# Nanobody design against a DUF4864 domain-containing protein from Cyanophyceae

Target sequence: MGEHFLSEPALVPNSAQSAERSLSAADLAAIQTVITQQITAFQADEAAMAFSFASPEIQARFQTADQFMDMVRSEYPSVYRPQSVNFEAVEIVQGSPVQAVTLLGPAGQWVTAFYQMERQADDTWRIAGCILIPLPGETI

Starting nanobody, numbered sequentially along the chain: EVQLVESGGGQVETGGSLRLSCQASGSILSFYLVAWFRQRPGKEREFVATITIGRGSTTYGSSVKGRFTISRDNAKSTVYLQMNSLKPEDTAVYYCYAGWAFDKSWGQGTQVTVSS

Predicted structure:
């Protein structure tokens, strides 16, 4: 009974509409916001904040924010310390949005980060993965 | 662990063509993307082409755009690299790469040699 009559602010009509795997403009903006906030947390070395944007599965895999941050520092230097961040297109892959982001890395290298995004039960977004491809014509 | 096996390398004359294949040990539907990289003699490994498994969106390195075409056959768990108008500077070991989440897998590589 309470669910039908609660004025709960957590209701997001677009989450039910995403059953067709399309994203609203609000979803796209929220995805970009989450990615921007995590990058900002990396730049401030706020491990707990950066880790909070990771999906529950990623959090369970790395267990602590410090372990996650260590992985990011070693494997994702262009995400840890980008000189520029440019959002590109979003593509639905296996039911999940993937946001492409062109990054200028700390050594002046261009990479494209493919952020795998996961919608949560409360209609917030978390990062379930990130894959870096050097583009265009770059080396690893 | 997913294994990737490249094939189709060999020797070809300048201007020739080769088609590389990358076959995954499981379904490639578990990957977000598959890519080709190459390592030319004395050089670091460099990006060649990538394809997303879902929509099939492709991106190419500037040195190969217009000459190379990446494609996939999801039912066969295979990604292809069609290499046309080959040049001696395309001589390299070509590696298949698959990425998902925070994980990645590399193939063993296949040698491509383009003679003058």
């Amino acid at each position: 009974m309470g669910e039908h009559f609660l004025s709960e602010p957590a209701l997001v009509p677009n989450s039910a509409q995403s059953a067709e795997r399309s994203l609203s403009a609000a979803d796209l903006a929220a995805i970009q916001t989450v990615i921007t906030q995590q990058i900002t947390a990396f730049q401030a070395d706020e491990a707990a904040m950066a880790f909070s944007f990771a999906s529950p599965e990623i959090q369970a895999r790395f267990q602590t924010a410090d372990q996650f941050m260590d992985m990011v520092r070693s494997e994702y230097p262009s995400v840890y310390r980008p000189q520029s961040v440019n959002f590109e297109a979003v593509e639905i892959v296996q039911g999940s949005p993937v946001q492409a982001v062109t990054l200028l890395g700390p050594a002046g290298q261009w990479v494209t980060a493919f952020y795998q995004m996961e919608r949560q039960a409360d209609d917030t977004w978390r990062i379930a993965g990130c894959i870096l491809i050097p583009l265009p014509g770059e080396t690893i | 662990e997913v294994q990737l096996v490249e094939s189709g390398g060999g020797q070809v004359e300048t201007g020739g063509s080769l088609r590389l294949s990358c076959q995954a040990s499981g379904s490639i539907l578990s990957f977000y993307l598959v890519a080709w990289f190459r390592q030319r003699p004395g050089k670091e490994r460099e990006f060649v082409a990538t394809i997303t498994i879902g929509r099939g969106s492709t991106t190419y390195g500037s040195s190969v755009k217009g000459r190379f075409t990446i494609s996939r056959d999801n039912a066969k768990s295979t990604v292809y690299l069609q290499m046309n108008s080959l040049k001696p500077e395309d001589t390299a070991v070509y590696y298949c790469y698959a990425g998902w989440a925070f994980d990645k897998s590399w193939g063993q590589g296949t040698q491509v040699t383009v003679s003058s």

All structures and the effect of each mutation were inferred from computational predictions, not measured.

## CDR3 and its surroundings

Trial 1 changed the binder's glycine 54 to proline, alanine 101 to glycine and lysine 104 to arginine. The variant ranked better than the starting design and became the template, the design on which the next mutations were made. In CDR2, Pro54 packed on the target's Val93, where glycine had made no stable contact. In CDR3, Arg104 formed a salt bridge with the target's Glu75, which lysine had only grazed, while Gly101 kept alanine's backbone hydrogen bonds to Gln116 and Cys130. The new contacts may have outweighed some packing lost by the binder's Tyr32 and Tyr97, but no mutation could be credited alone.

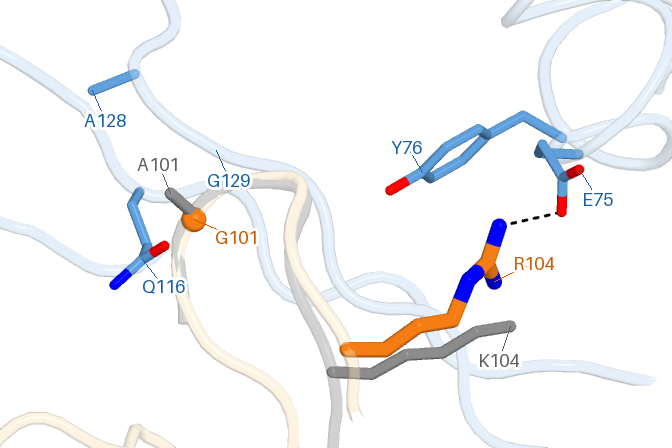
Alanine 101 to glycine and lysine 104 to arginine (old side chains gray, new ones orange), with the target's Glu75, Tyr76 and Gln116 in blue. These views use one predicted model apiece and draw its polar contacts as dashes; the text follows the consensus of the predictions, so the two can differ.

Trial 2, glycine 99 to aspartate in CDR3, ranked far worse. Gly99 had made only glancing contact with the target's Ile131, and the variant could not be placed reliably on the target. A carboxylate may have been both crowded and poorly solvated beside that hydrophobic side chain.

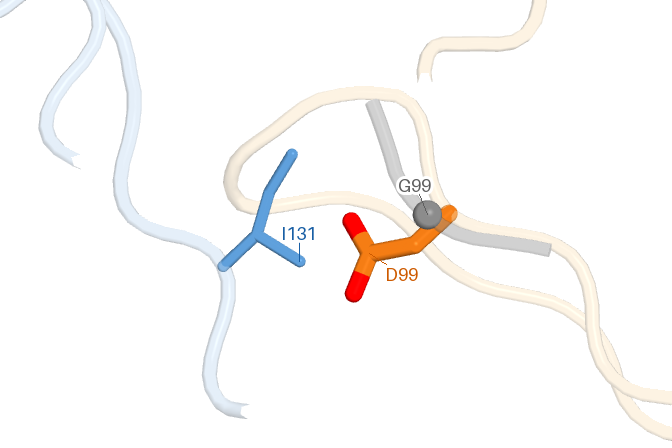
Glycine 99 to aspartate, with the target's Ile131.

Changing glycine 99 to glutamate in trial 3 also gave a far worse rank and no dependable pose. A longer reach did not help the acid near the target's Ile131. With only acids tried here, the cause could have been charge, bulk or the loss of glycine's backbone freedom.

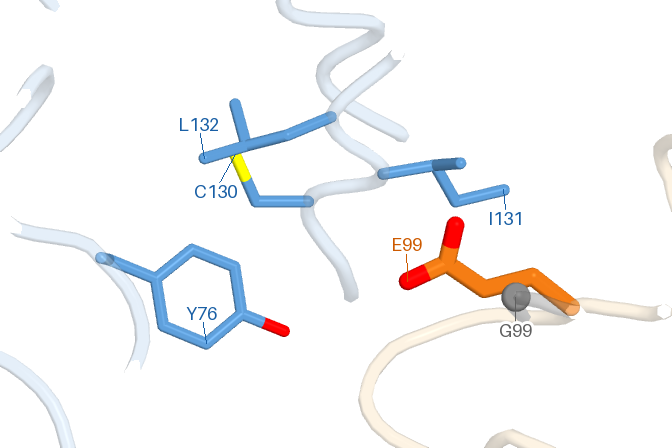
Glycine 99 to glutamate, with the target's Tyr76, Cys130, Ile131 and Leu132.

## CDR2, CDR1 and the target's strands

Trial 4 made three mutations in CDR2: threonine 50 to isoleucine, arginine 55 to tyrosine and threonine 59 to isoleucine. Together they ranked far worse than the template. Ile50 kept threonine's contact with the target's Ile133 and added Phe114, which Ile59 also brushed. However, Arg55 had formed a salt bridge with the target's Glu91, and Tyr55 found no lasting partner. The binder shifted, and its Tyr32 left Val98 and Phe114 for Gln116. Losing the charge pair was a plausible cause, though it was not tested separately.

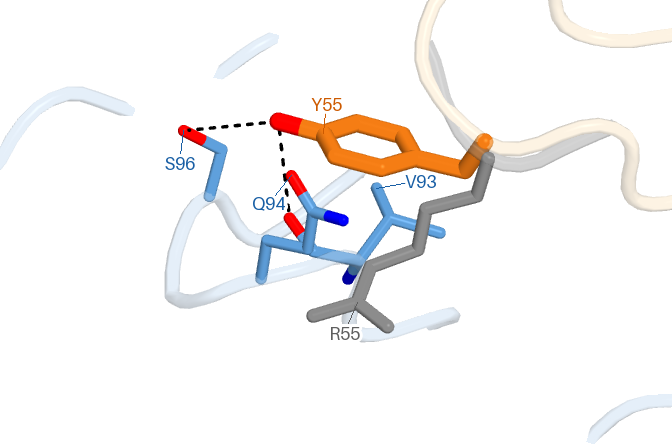
Arginine 55 to tyrosine, with the old binder laid onto the new pose and the target's Val93, Gln94 and Ser96 drawn.

In trial 5, tyrosine 32 to glutamine was paired with threonine 59 to aspartate, and the design ranked far worse. Its placement on the target was uncertain. In CDR1, Tyr32 had covered the target's Val98, Phe114 and Ile131, whereas Thr59 had no consistent contact. Removing the ring from that hydrophobic patch was the likelier problem, although the new acid could have contributed.

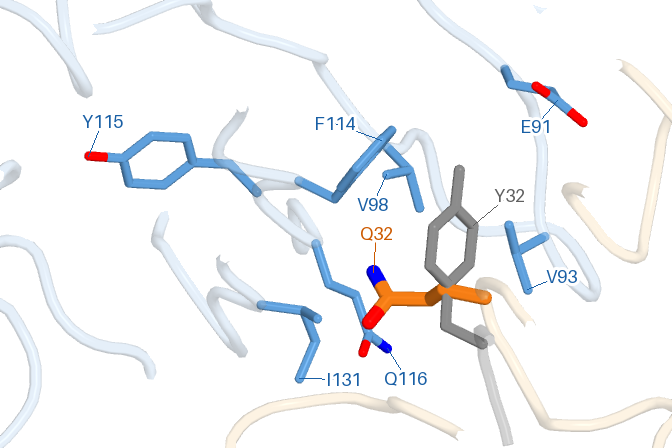
Tyrosine 32 to glutamine, with target residues including Val98, Phe114 and Ile131.

Trial 6 changed only tyrosine 32 to arginine and ranked far worse as well. No trustworthy pose emerged. Arginine is long enough to stand in for tyrosine, but a flexible, charged chain was probably a poor cover for the target's Val98, Phe114 and Ile131, even with Glu91 nearby.

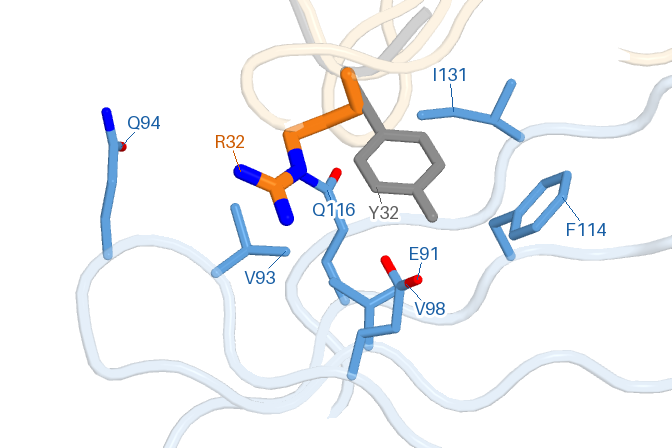
Tyrosine 32 to arginine, with the variant laid onto the earlier design's pose among the target's Glu91, Val98, Phe114 and Ile131.

## The CDR3 and CDR1 contacts around Gln116

Trial 7 combined glycine 101 to asparagine with aspartate 103 to alanine, for a far worse rank. In the template, the backbone of Gly101 hydrogen-bonded to the target's Gln116 and Cys130, and Asp103 formed a salt bridge with Arg61 on a target helix. The variant had no well-defined pose. Asparagine may have crowded the close backbone approach, and alanine could not keep the salt bridge, so either might have been responsible.

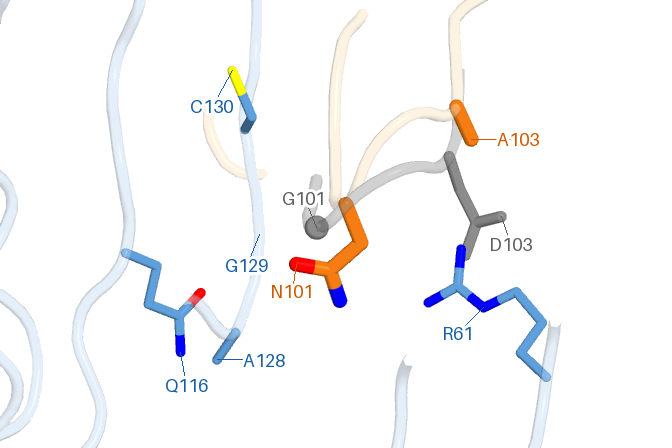
Glycine 101 to asparagine and aspartate 103 to alanine, with the target's Arg61, Gln116 and Cys130.

With tyrosine 32 to aspartate, trial 8 ranked far worse than the template. Again the prediction could not settle on a complex. Aspartate is too short to replace the ring's packing on the target's Val98, Phe114 and Ile131. Since positive and negative replacements fared alike, the loss of a broad, largely nonpolar side chain seemed to matter more than the sign of the charge.

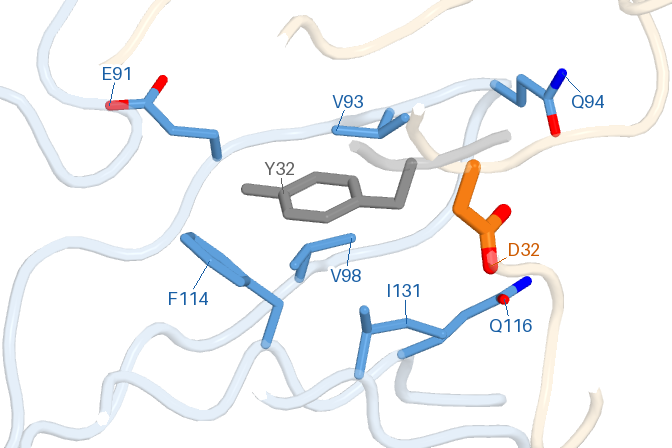
Tyrosine 32 to aspartate, with target residues including Glu91, Val98, Phe114 and Ile131.

Glycine 101 to isoleucine, the only mutation in trial 9, ranked far worse. The binder was left without a reliable position. Alanine and glycine had both allowed backbone hydrogen bonds to the target's Gln116 and Cys130, which suggested that there was room for a methyl group but not for a large branched side chain.

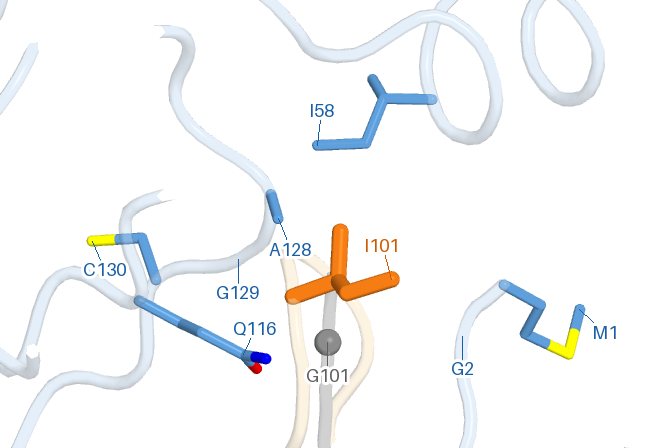
Glycine 101 to isoleucine, with target residues including Gln116, Ala128, Gly129 and Cys130.

Trial 10 changed arginine 55 to histidine, threonine 59 to valine and glycine 101 to tyrosine. This set ranked far worse, and its pose was unresolved. Histidine, shorter and mostly neutral, was unlikely to preserve Arg55's salt bridge with the target's Glu91, and tyrosine added bulk where the binder's backbone had met Cys130. Valine replaced a threonine with no regular partner. The result fitted a size limit at position 101 without isolating it.

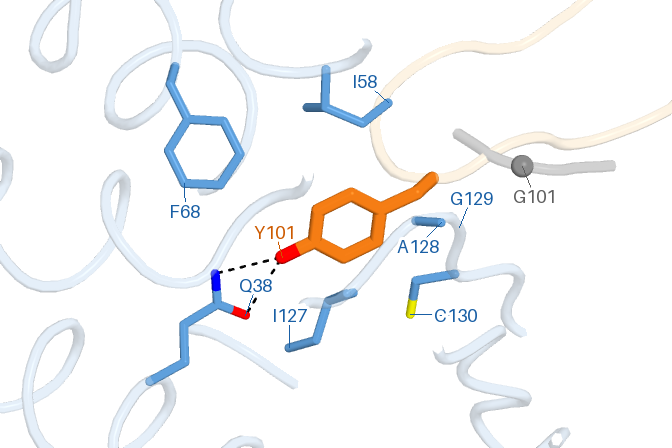
Glycine 101 to tyrosine, with target residues including Ile58, Phe68, Ile127 and Cys130.

## The side chains flanking Gly101

In trial 11, serine 30 to arginine and phenylalanine 102 to isoleucine ranked better, and both were carried into the template. Neither serine nor arginine made a stable target contact at CDR1 position 30. Phe102 had packed on the target's Ile58, Met71, Tyr76 and the stretch from Ile127 to Cys130. The smaller Ile102 kept Ile58 and Gly129 and picked up Arg61 and Phe62, while the binder's Gly101 lost its hydrogen bond to Gln116. Isoleucine may have suited the helix surface better, but the contacts did not clearly explain the gain, and Arg30 could have had a part.

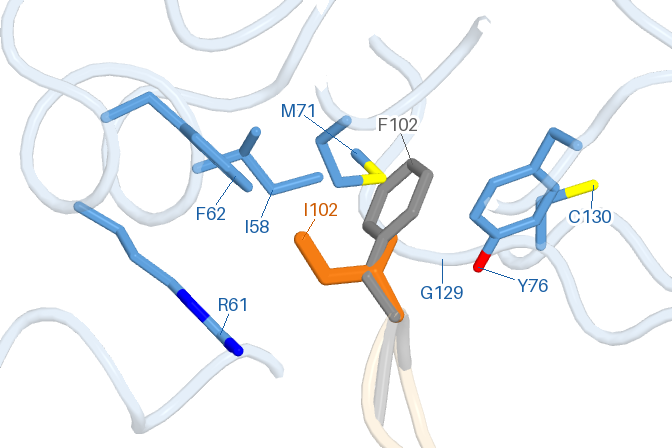
Phenylalanine 102 to isoleucine, with target residues including Ile58, Arg61, Phe62, Met71 and Tyr76.

Trial 12, tryptophan 100 to leucine, ranked better and gave the next template. Trp100 had hardly reached the target's Ile131, whereas Leu100 packed on Val93 and Gln116. The binder shifted, bringing more of it against the target's Glu91: Tyr32 packed on that residue, Thr52 hydrogen-bonded to it, and Arg55 bonded to the neighboring Val90 backbone. In exchange, Tyr32 left Ile131, Ile102 left Phe62, and Gly101 gave up its backbone bond to Cys130. The smaller hydrophobic side chain apparently allowed a better overall fit against the strands.

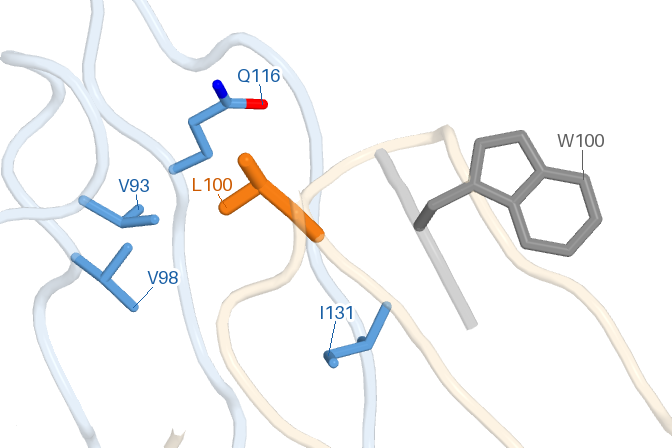
Tryptophan 100 to leucine, with the target's Val93, Val98, Gln116 and Ile131.

## The surface around Glu91 and Phe114

Threonine 52 to isoleucine in CDR2 ranked worse in trial 13. Thr52 had hydrogen-bonded to the target's Glu91, which isoleucine's side chain cannot do, and Ile52 packed on Phe114 instead. The pose moved, and the binder's Arg55 lost its bond to the Val90 backbone. The new hydrophobic contact seemed not to make up for those polar ones.

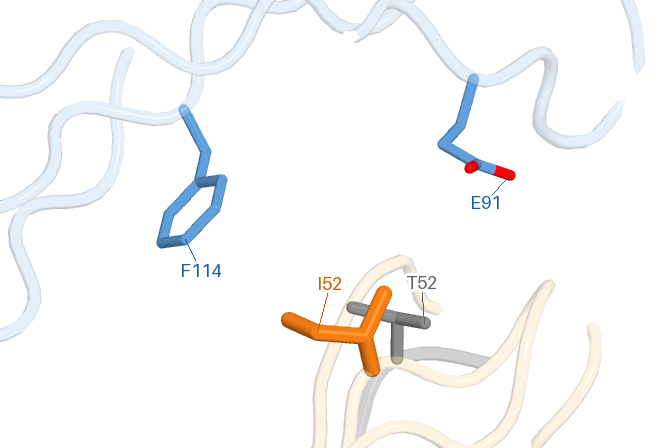
Threonine 52 to isoleucine, with the target's Glu91 and Phe114.

Trial 14 paired leucine 33 to arginine with threonine 52 to asparagine and ranked far worse. The variant yielded no credible pose. In CDR1, Leu33 had rested on the target's Phe114, Ile131 and Ile133, an unfavorable place to bury a charge. Asparagine can donate a hydrogen bond, but perhaps not with the geometry Thr52 had offered Glu91. The two effects could not be separated.

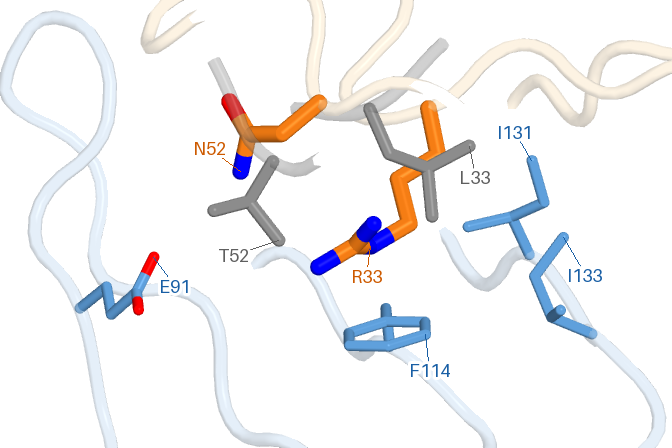
Leucine 33 to arginine and threonine 52 to asparagine, with the target's Glu91, Phe114, Ile131 and Ile133.

Trial 15 changed arginine 30 to valine, tyrosine 32 to aspartate and glycine 101 to asparagine. It ranked far worse, with no convincing placement. Arg30 had only skimmed the target's Val93 and Gln94, and Gly101 lay loosely against Gln116 and Ala128 to Ile131. Tyr32 had packed on Glu91, Val98 and Phe114. Aspartate there had already ranked far worse on an earlier template, so it may have been enough to explain this result.

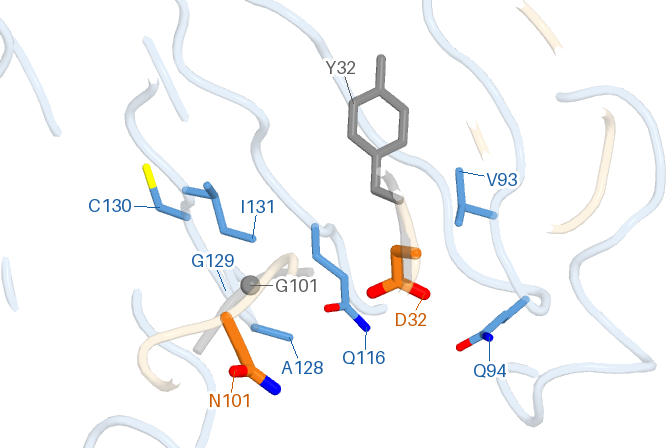
Tyrosine 32 to aspartate and glycine 101 to asparagine, with target residues including Val93, Gln116, Cys130 and Ile131.

## The interface as a whole

The best design came from trial 12. It ranked far better than the start and had a confidently predicted interface, carrying the mutations to Arg30, Pro54, Leu100, Gly101, Ile102 and Arg104.

Final sequence: EVQLVESGGGQVETGGSLRLSCQASGSILRFYLVAWFRQRPGKEREFVATITIPRGSTTYGSSVKGRFTISRDNAKSTVYLQMNSLKPEDTAVYYCYAGLGIDRSWGQGTQVTVSS

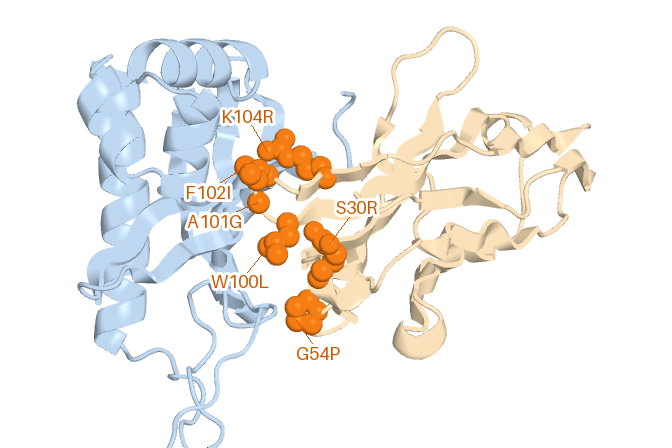
The final complex, with the target in pale blue, the binder in pale orange and the side chains that differ from the start as orange spheres.

The predictions favored hydrophobic cover for the target's strands. The binder's Tyr32 and Leu33 lay on the patch formed by Val98, Phe114, Ile131 and Ile133, and framework residues Phe37 and Phe47, never mutated, packed on Ile133 and Pro134. Leucine was preferred to tryptophan at position 100, where it joined Pro54 on the target's Val93. Ile102 gave the target's helix a medium-sized hydrophobic partner at Glu57, Ile58 and Arg61.

Around that core, the favored designs offered hydrogen-bond donors: Thr52 to the target's Glu91, Arg55 to the Val90 backbone, and Arg104 to Tyr76 and the Cys130 backbone. The predictions argued against charged replacements for Tyr32, acids at position 99, bulk at position 101 and isoleucine in place of Thr52. Variants that replaced Leu33, Arg55 or Asp103 also ranked far worse, though always alongside other mutations.